The target is a PIN domain nuclease from Planctomycetales.

Target sequence: MGAVKLLLDTCAFLWLATEPKRLSKAVTEALDDVTNERWLSDVTLWEISLKHSIGKLPLPEPPRDWIPKQTAFFDLQPLHIDAQAIFQSAELPNVHRDPFDRLLAAQAIGGAFRFLTIDEAFDDLGVDRLW

Starting nanobody, numbered sequentially: QVQLVESGGGLVQAGGSLRLSCAASGFTISGLDLWWYRQAPGKEREWVAAIVELAPLPWYADSVKGRFTISRDNAKNTVYLQMNSLKPEDTAVYYCNVTDSSDFFDIEEYWGQGTQVTVSA

This is the structural model for those sequences.
């Protein structure tokens, strides 16, 4: 395995884009390392868009305009949802019920990503967590 | 049984400060989305401050950024809005809102009755 593949969870992406001081030193150093790949999942796009559409996530502009600007600025590669991630998400241990988190965890495991999240609950799903 | 009660409103001179409180009963605010809205006479209700659990940090409307601070005390089951450097255009009824959006298919939200804030020139 060459360069480390980093996958942002939704909170980590939002903090990176709005208040990067909240990221840990370890996450900041991993993201700043030019040899690492930085990835953002379609699951995060979906979660942000849905929460914004019901009026419960205040963004400076609509997600369709805002997210691509952040992705371009931070050089984030898109991680698309595939069938294997979907199936695996339903097969994870029943210790975490949020379907967005389960799908992100499935993507992180299946793609051998280092998963950037503050949420220790992901440890029970078998991800390689960094915070 | 479920209730949000705002308090701390009143009359204040421009440049002054007020602290609004929103006490919840019948449910726990921990882990929920917390909002303050306001509605001035003849205008639509608008949000002014929030703590959103998807990315737990304060969010502010541009018109109040730097002057207002939202906070919570989970032990007292209470949400606060500290309002500093008040202006006459801040005059409004202020409403507390608590939303459980942990299940996107079953969003539950609760509103307080509102508290009047009047800022005199």
């Amino acid at each position: 395995m060459g360069a480390v593949k980093l996958l942002l969870d939704t909170c980590a992406f939002l903090w990176l884009a709005t208040e990067p001081k909240r990221l840990s030193k370890a996450v900041t150093e991993a993201l700043d390392d030019v040899t690492n790949e930085r990835w953002l999942s379609d699951v995060t796009l979906w979660e942000i868009s849905l929460k914004h559409s019901i009026g419960k996530l205040p963004l400076p502009e609509p997600p369709r305009d805002w997210i691509p600007k952040q992705t371009a600025f931070f050089d984030l590669q898109p991680l698309h949802i595939d069938a294997q991630a979907i199936f695996q998400s339903a097969e994870l241990p029943n210790v975490h019920r949020d379907p967005f988190d389960r799908l992100l965890a499935a993507q992180a495991i299946g793609g051998a990503f280092r998963f950037l999240t503050i949420d220790e609950a992901f440890d029970d799903l078998g991800v390689d967590r960094l915070w | 049984q479920v209730q949000l009660v705002e308090s701390g409103g009143g009359l204040v001179q421009a440049g002054g400060s007020l602290r609004l409180s929103c006490a919840a009963s019948g449910f726990t605010i921990s882990g929920l989305d917390l909002w303050w809205y306001r509605q001035a006479p003849g205008k639509e209700r608008e949000w002014v401050a929030a703590i959103v659990e998807l990315a737990p940090l304060p969010w502010y409307a541009d018109s109040v950024k730097g002057r207002f601070t939202i906070s919570r005390d989970n032990a007292k089951n209470t949400v606060y809005l500290q309002m500093n450097s008040l202006k006459p255009e801040d005059t409004a009824v202020y409403y507390c809102n608590v939303t459980d959006s942990s299940d996107f298919f079953d969003i539950e939200e609760y509103w307080g009755q509102g508290t009047q804030v009047t800022v005199s020139a």

All structures and binding outcomes described here are computed, not measured.

The first candidate has valine in place of Leu54, serine in place of Ala55, tryptophan in place of Pro56 and tyrosine in place of Glu109. Once these are in the sequence, predicted affinity is far lower. In the starting binder, Leu54 and Ala55 rest against target Leu14, and Glu109 forms a salt bridge with target Lys56. The variant cannot be placed reliably, so its contacts offer no explanation, and the starting design remains the incumbent.

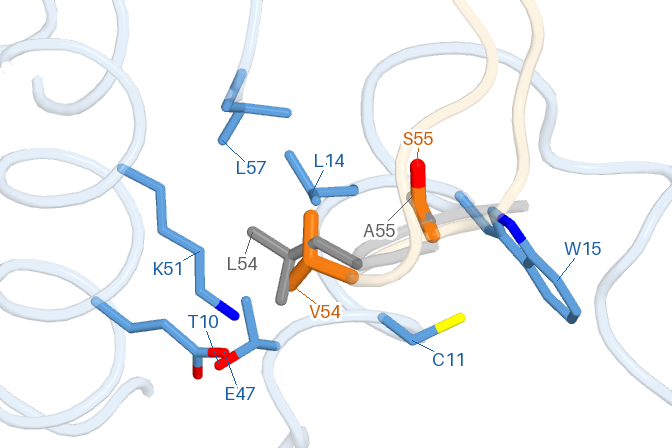
Valine in place of Leu54 and serine in place of Ala55, with old side chains gray, new ones orange, and target residues including Thr10, Leu14 and Lys51 blue. Throughout, dashed lines are the polar contacts of just the one model drawn; the text goes by what most predictions agree on, which may be fewer bonds.

Binding-wise, the candidate with tyrosine in place of Phe104 is predicted to be improved. The phenylalanine, in CDR3, lies against target Leu50 and Ile54; tyrosine keeps these and also reaches target Glu47, Lys51 and Phe100. A ring tipped with a hydroxyl plausibly suits a hydrophobic patch with a charged rim. Elsewhere some packing shifts, and binder Tyr37 gains a hydrogen bond to target Lys56. The edit is carried forward.

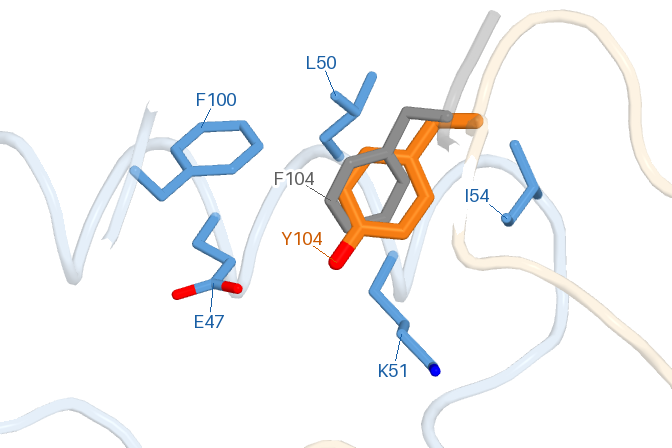
Tyrosine in place of Phe104, with target Glu47, Leu50, Lys51, Ile54 and Phe100.

If the binder is given glutamate in place of both Ser30 and Pro56, valine in place of Ile107 and lysine in place of Glu108, it is expected to bind better. Position 56, in CDR2, exchanges packing against target Trp15 for a backbone hydrogen bond with target Arg22. Nearby, binder Ala55 gains contact with target Trp15, and binder Glu53 pairs with target Lys51. The other edited positions make little or no contact, though no edit can be credited alone. All four enter the incumbent.

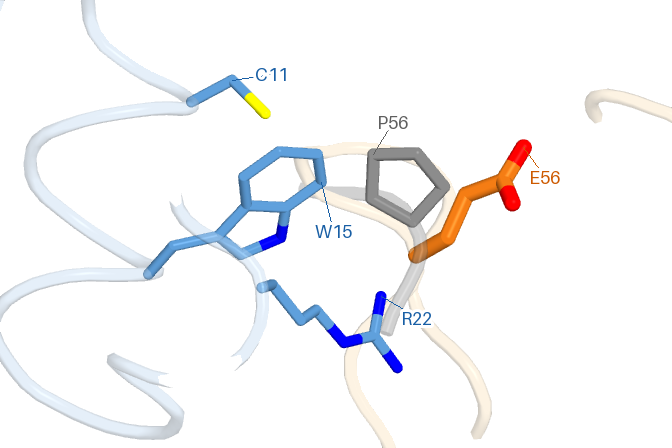
Glutamate in place of Pro56, with target Cys11, Trp15 and Arg22.

With tyrosine in place of Asp33, aspartate in place of both Glu56 and Glu109, and methionine in place of Val107, modelled binding deteriorates sharply. The incumbent's Asp33 and Glu109 pair with target Lys51 and Lys56, respectively. Removing one acid and shortening the other may disrupt this, but no dependable complex emerges to confirm it. The incumbent stays.

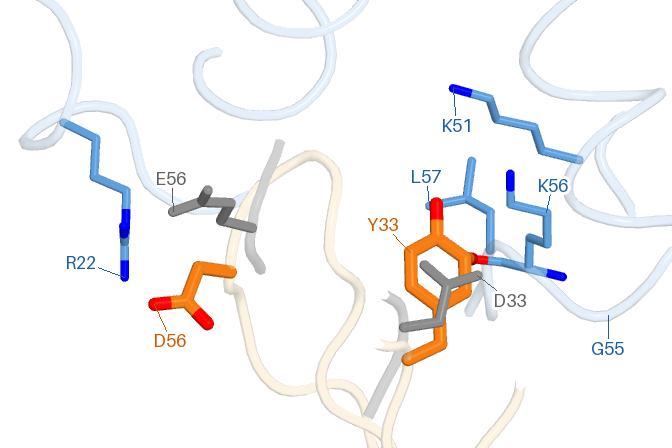
Tyrosine in place of Asp33 and aspartate in place of Glu56, with target Arg22, Lys51 and Lys56.

Arginine in place of each of Leu57, Tyr104 and Glu109 is predicted to reduce affinity greatly compared with the incumbent. These edits replace a leucine lying against target Leu14 and Trp15, the CDR3 tyrosine and an acidic partner of target Lys56. The new arrangement is uncertain, but added positive charge probably suits this lysine-bearing surface poorly. None is kept.

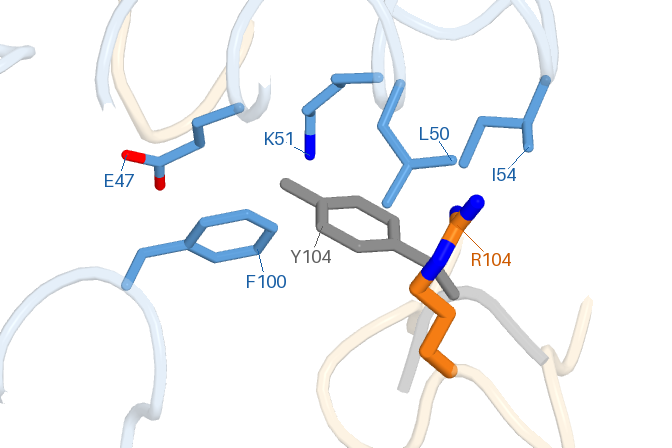
Arginine in place of Tyr104, overlaid on the incumbent's pose, with target Leu50, Lys51, Ile54 and Phe100.

Checked in silico, threonine in place of Ser101 looks like a downgrade. This CDR3 residue keeps its hydrogen bond to target Lys51 and adds packing against target Ile54. In CDR2, however, Ala55 loses packing against target Cys11 and Trp15, and Glu56 loses its bond to target Arg22. In this setting, the extra methyl may shift how the binder sits. The incumbent is unchanged.

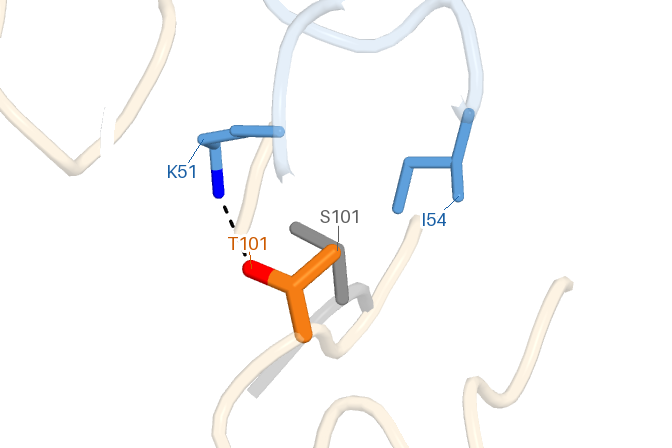
Threonine in place of Ser101, with target Lys51 and Ile54.

Once the sequence has glutamate in place of Asp33, leucine in place of Glu56, phenylalanine in place of Leu57 and threonine in place of Val107, predicted affinity is much lower. Position 33 still pairs with target Lys51, but Leu56 trades the bond to target Arg22 for contact with Cys11. Binder Phe57 meets target Arg22 instead of Leu14, and binder Ala55 loses its packing. Bulkier neighbours may be lifting that alanine away. The candidate is dropped.

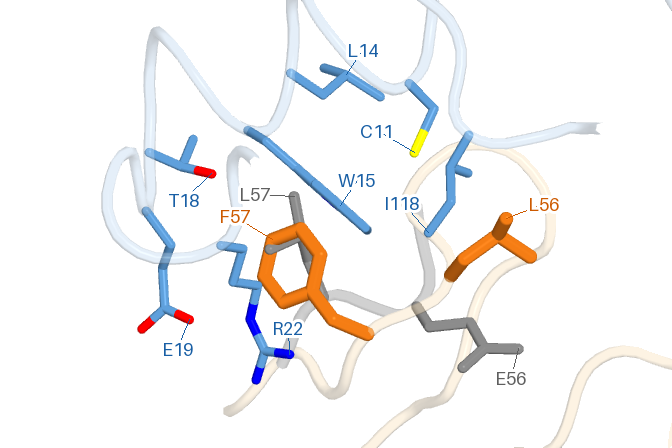
Phenylalanine in place of Leu57 and leucine in place of Glu56, with target Cys11, Trp15, Glu19 and Arg22.

The next candidate has tryptophan in place of Asp33, tyrosine in place of Trp35, leucine in place of Ala55 and methionine in place of Tyr104. Binding-wise, it is predicted to be severely impaired. The incumbent's Ala55 nestles against target Cys11, Leu14 and Trp15, where leucine may not fit, and its Trp35 covers target Lys56 and Pro58. Without a trustworthy model of the variant the cause stays open, and the incumbent holds.

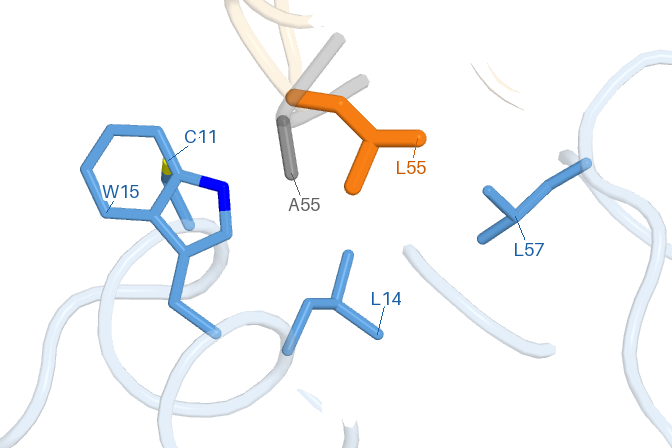
Leucine in place of Ala55, with target Cys11, Leu14, Trp15 and Leu57.

If the binder is given isoleucine in place of both Leu54 and Pro58, glycine in place of Ala55 and alanine in place of Thr99, it is expected to bind worse. Ile54 adds contact with target Glu47 and Leu57, while Ile58 remains peripheral. Gly55 keeps a backbone bond to target Trp15 but loses the alanine's packing, and Ala99 lacks the hydroxyl that bonds to target Lys56. Binder Asp33 also loses its salt bridge. The losses seem to outweigh the gain, and the candidate is set aside.

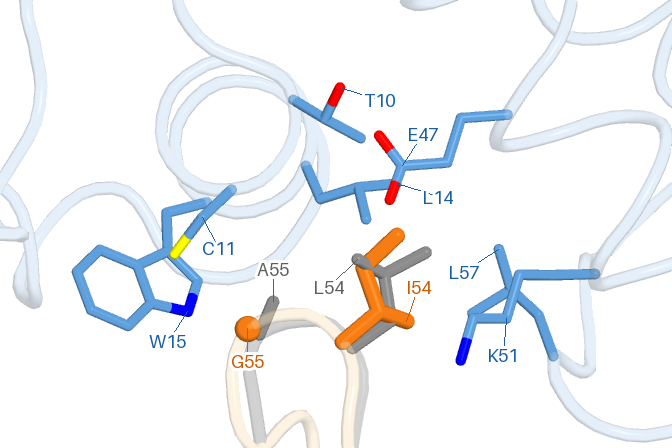
Isoleucine in place of Leu54 and glycine in place of Ala55, with target Thr10, Leu14, Trp15 and Lys51.

With proline in place of Asp33, computed binding deteriorates steeply. The CDR1 aspartate pairs with target Lys51, whereas proline has no charge and constrains the backbone. Either effect could matter, and the variant's placement is too uncertain to separate them. Aspartate stays.

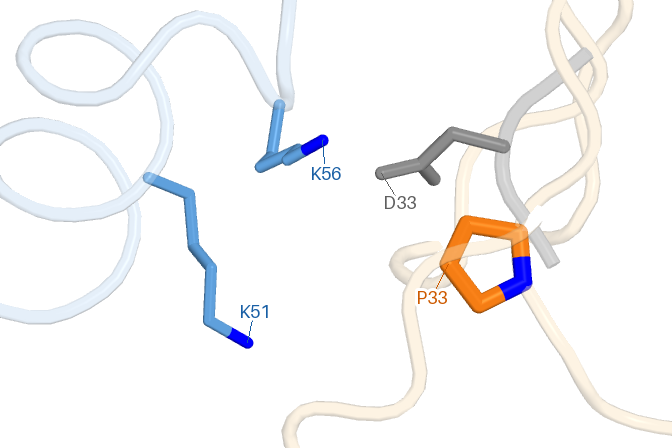
Proline in place of Asp33, with target Lys51 and Lys56.

Proline in place of Ala55, leucine in place of both Pro58 and Val107, and aspartate in place of Tyr104 are together predicted to reduce affinity far below the incumbent's. No convincing complex is found. Proline may distort the backbone that bonds to target Trp15 and Arg22, and aspartate seems a poor substitute for a ring against target Leu50 and Phe100. The edits are discarded.

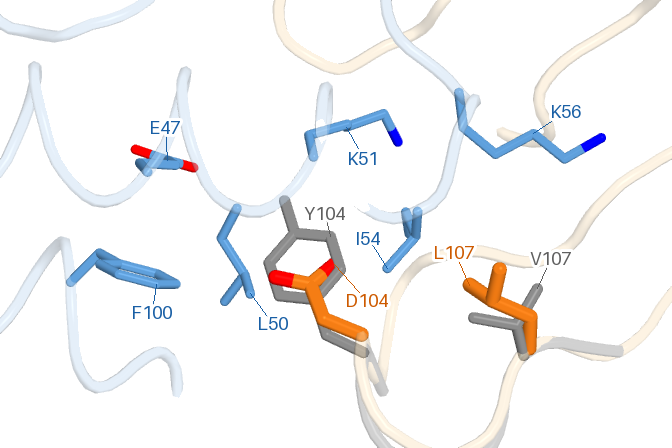
Aspartate in place of Tyr104 and leucine in place of Val107, overlaid on the incumbent's pose, with target Leu50, Ile54 and Phe100.

Checked in silico, the candidate with isoleucine in place of Pro58, phenylalanine in place of Trp59 and threonine in place of Ser101 looks like an upgrade. The smaller ring at 59 keeps target Leu57 and Pro58 while releasing target Leu59, and binder Ile58 makes no lasting contact. Binder Glu56 gains a salt bridge to target Arg22, although binder Leu57 leaves target Trp15 and Glu19. Thr101 again reaches target Ile54. Since it is unfavourable alone, one or both CDR2 edits presumably help, perhaps by reseating the loop. All three are carried forward.

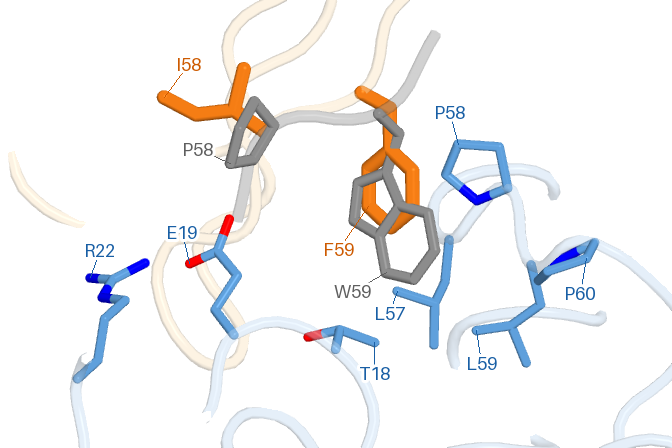
Phenylalanine in place of Trp59 and isoleucine in place of Pro58, with target Arg22, Leu57, Pro58 and Leu59.

Once the binder has serine in place of Ala55, proline in place of Leu57 and leucine in place of Phe59, expected affinity is far lower. Ser55 retains only target Leu14, Pro57 merely grazes the surface, and Leu59 holds target Pro58 but not target Leu57. The salt bridges from binder Glu53 and Glu56 also vanish, suggesting that much of CDR2 loosens. The incumbent stands.

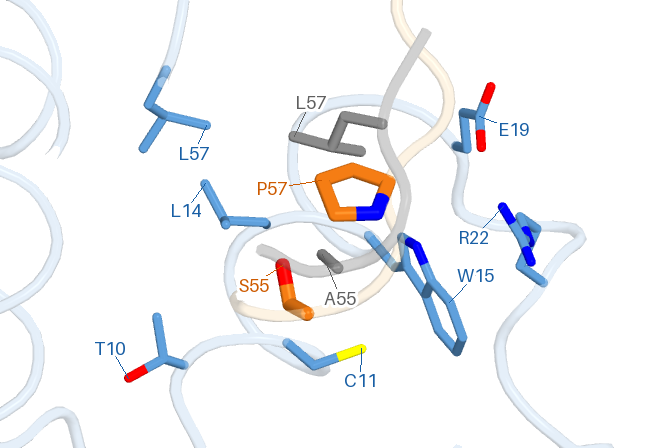
Serine in place of Ala55 and proline in place of Leu57, with target Cys11, Leu14, Trp15 and Arg22.

With glutamine in place of Val52, tryptophan in place of Ala55 and serine in place of Leu57, predicted binding deteriorates greatly. In the incumbent, Val52 only brushes the target, while Ala55 and Leu57 share target Leu14. Tryptophan may crowd this site and serine may leave it less covered, though the variant has no reliable geometry to inspect. None is adopted.

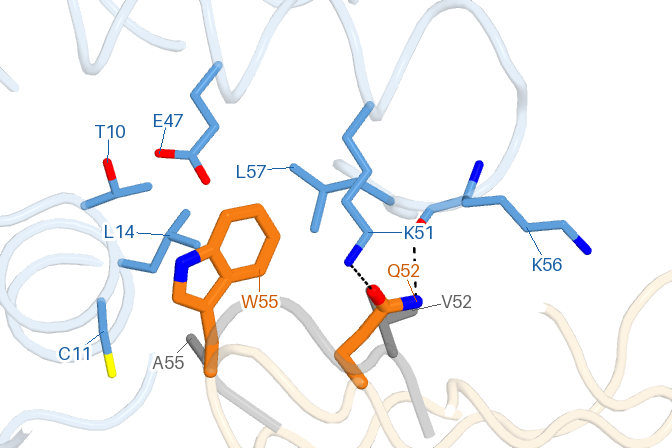
Tryptophan in place of Ala55 and glutamine in place of Val52, with target Cys11, Leu14, Lys51 and Lys56.

Compared with the incumbent, glutamine in place of Asn97, isoleucine in place of Thr99 and tryptophan in place of Tyr104 are predicted to reduce affinity sharply. Target Lys56 keeps its hydrogen bond from binder position 97 but loses that from 99, along with the Glu109 salt bridge. Binder Trp104, despite its size, gives up target Lys51 and Phe100. Either site could account for the decline, and the edits are not kept.

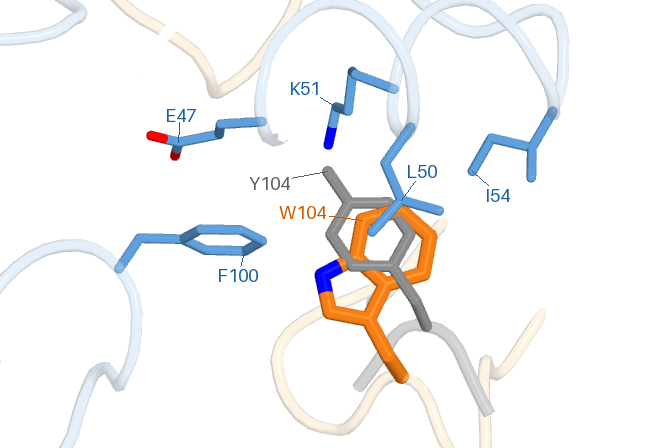
Tryptophan in place of Tyr104, with target Leu50, Lys51, Ile54 and Phe100.

The best design overall carries Glu30, Glu56, Ile58, Phe59, Thr101, Tyr104, Val107 and Lys108. It is predicted to bind far better than the starting nanobody, with a confidently modelled interface.

Final sequence: QVQLVESGGGLVQAGGSLRLSCAASGFTIEGLDLWWYRQAPGKEREWVAAIVELAELIFYADSVKGRFTISRDNAKNTVYLQMNSLKPEDTAVYYCNVTDTSDYFDVKEYWGQGTQVTVSA

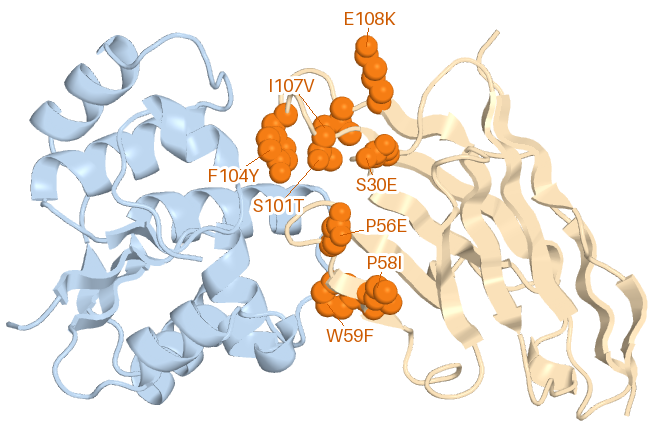
The final complex, with the target pale blue, the binder pale orange and side chains that differ from the start as orange spheres.

The predictions favor a binder that meets this target's basic residues with acids and hydrogen-bonding groups: Asp33, Glu53 and a hydroxyl at 101 for target Lys51; Tyr37, Asn97, Thr99 and Glu109 for target Lys56; and Glu56 for target Arg22. For the target's Leu50, Ile54 and Phe100 patch they favor tyrosine at 104, the only gain isolated by a single edit. Around target Leu14 they favor a small alanine at 55 with leucines at 54 and 57, while aromatic rings at binder positions 35, 47 and 59 cover target Pro58.

They disfavor proline at 33, and threonine at 101 without the accompanying CDR2 edits. On the weaker evidence of combined edits, they also argue against replacing the binder's Ala55 or Tyr104, disturbing its Asp33, Thr99 or Glu109, and bringing positive charge toward the target's lysines.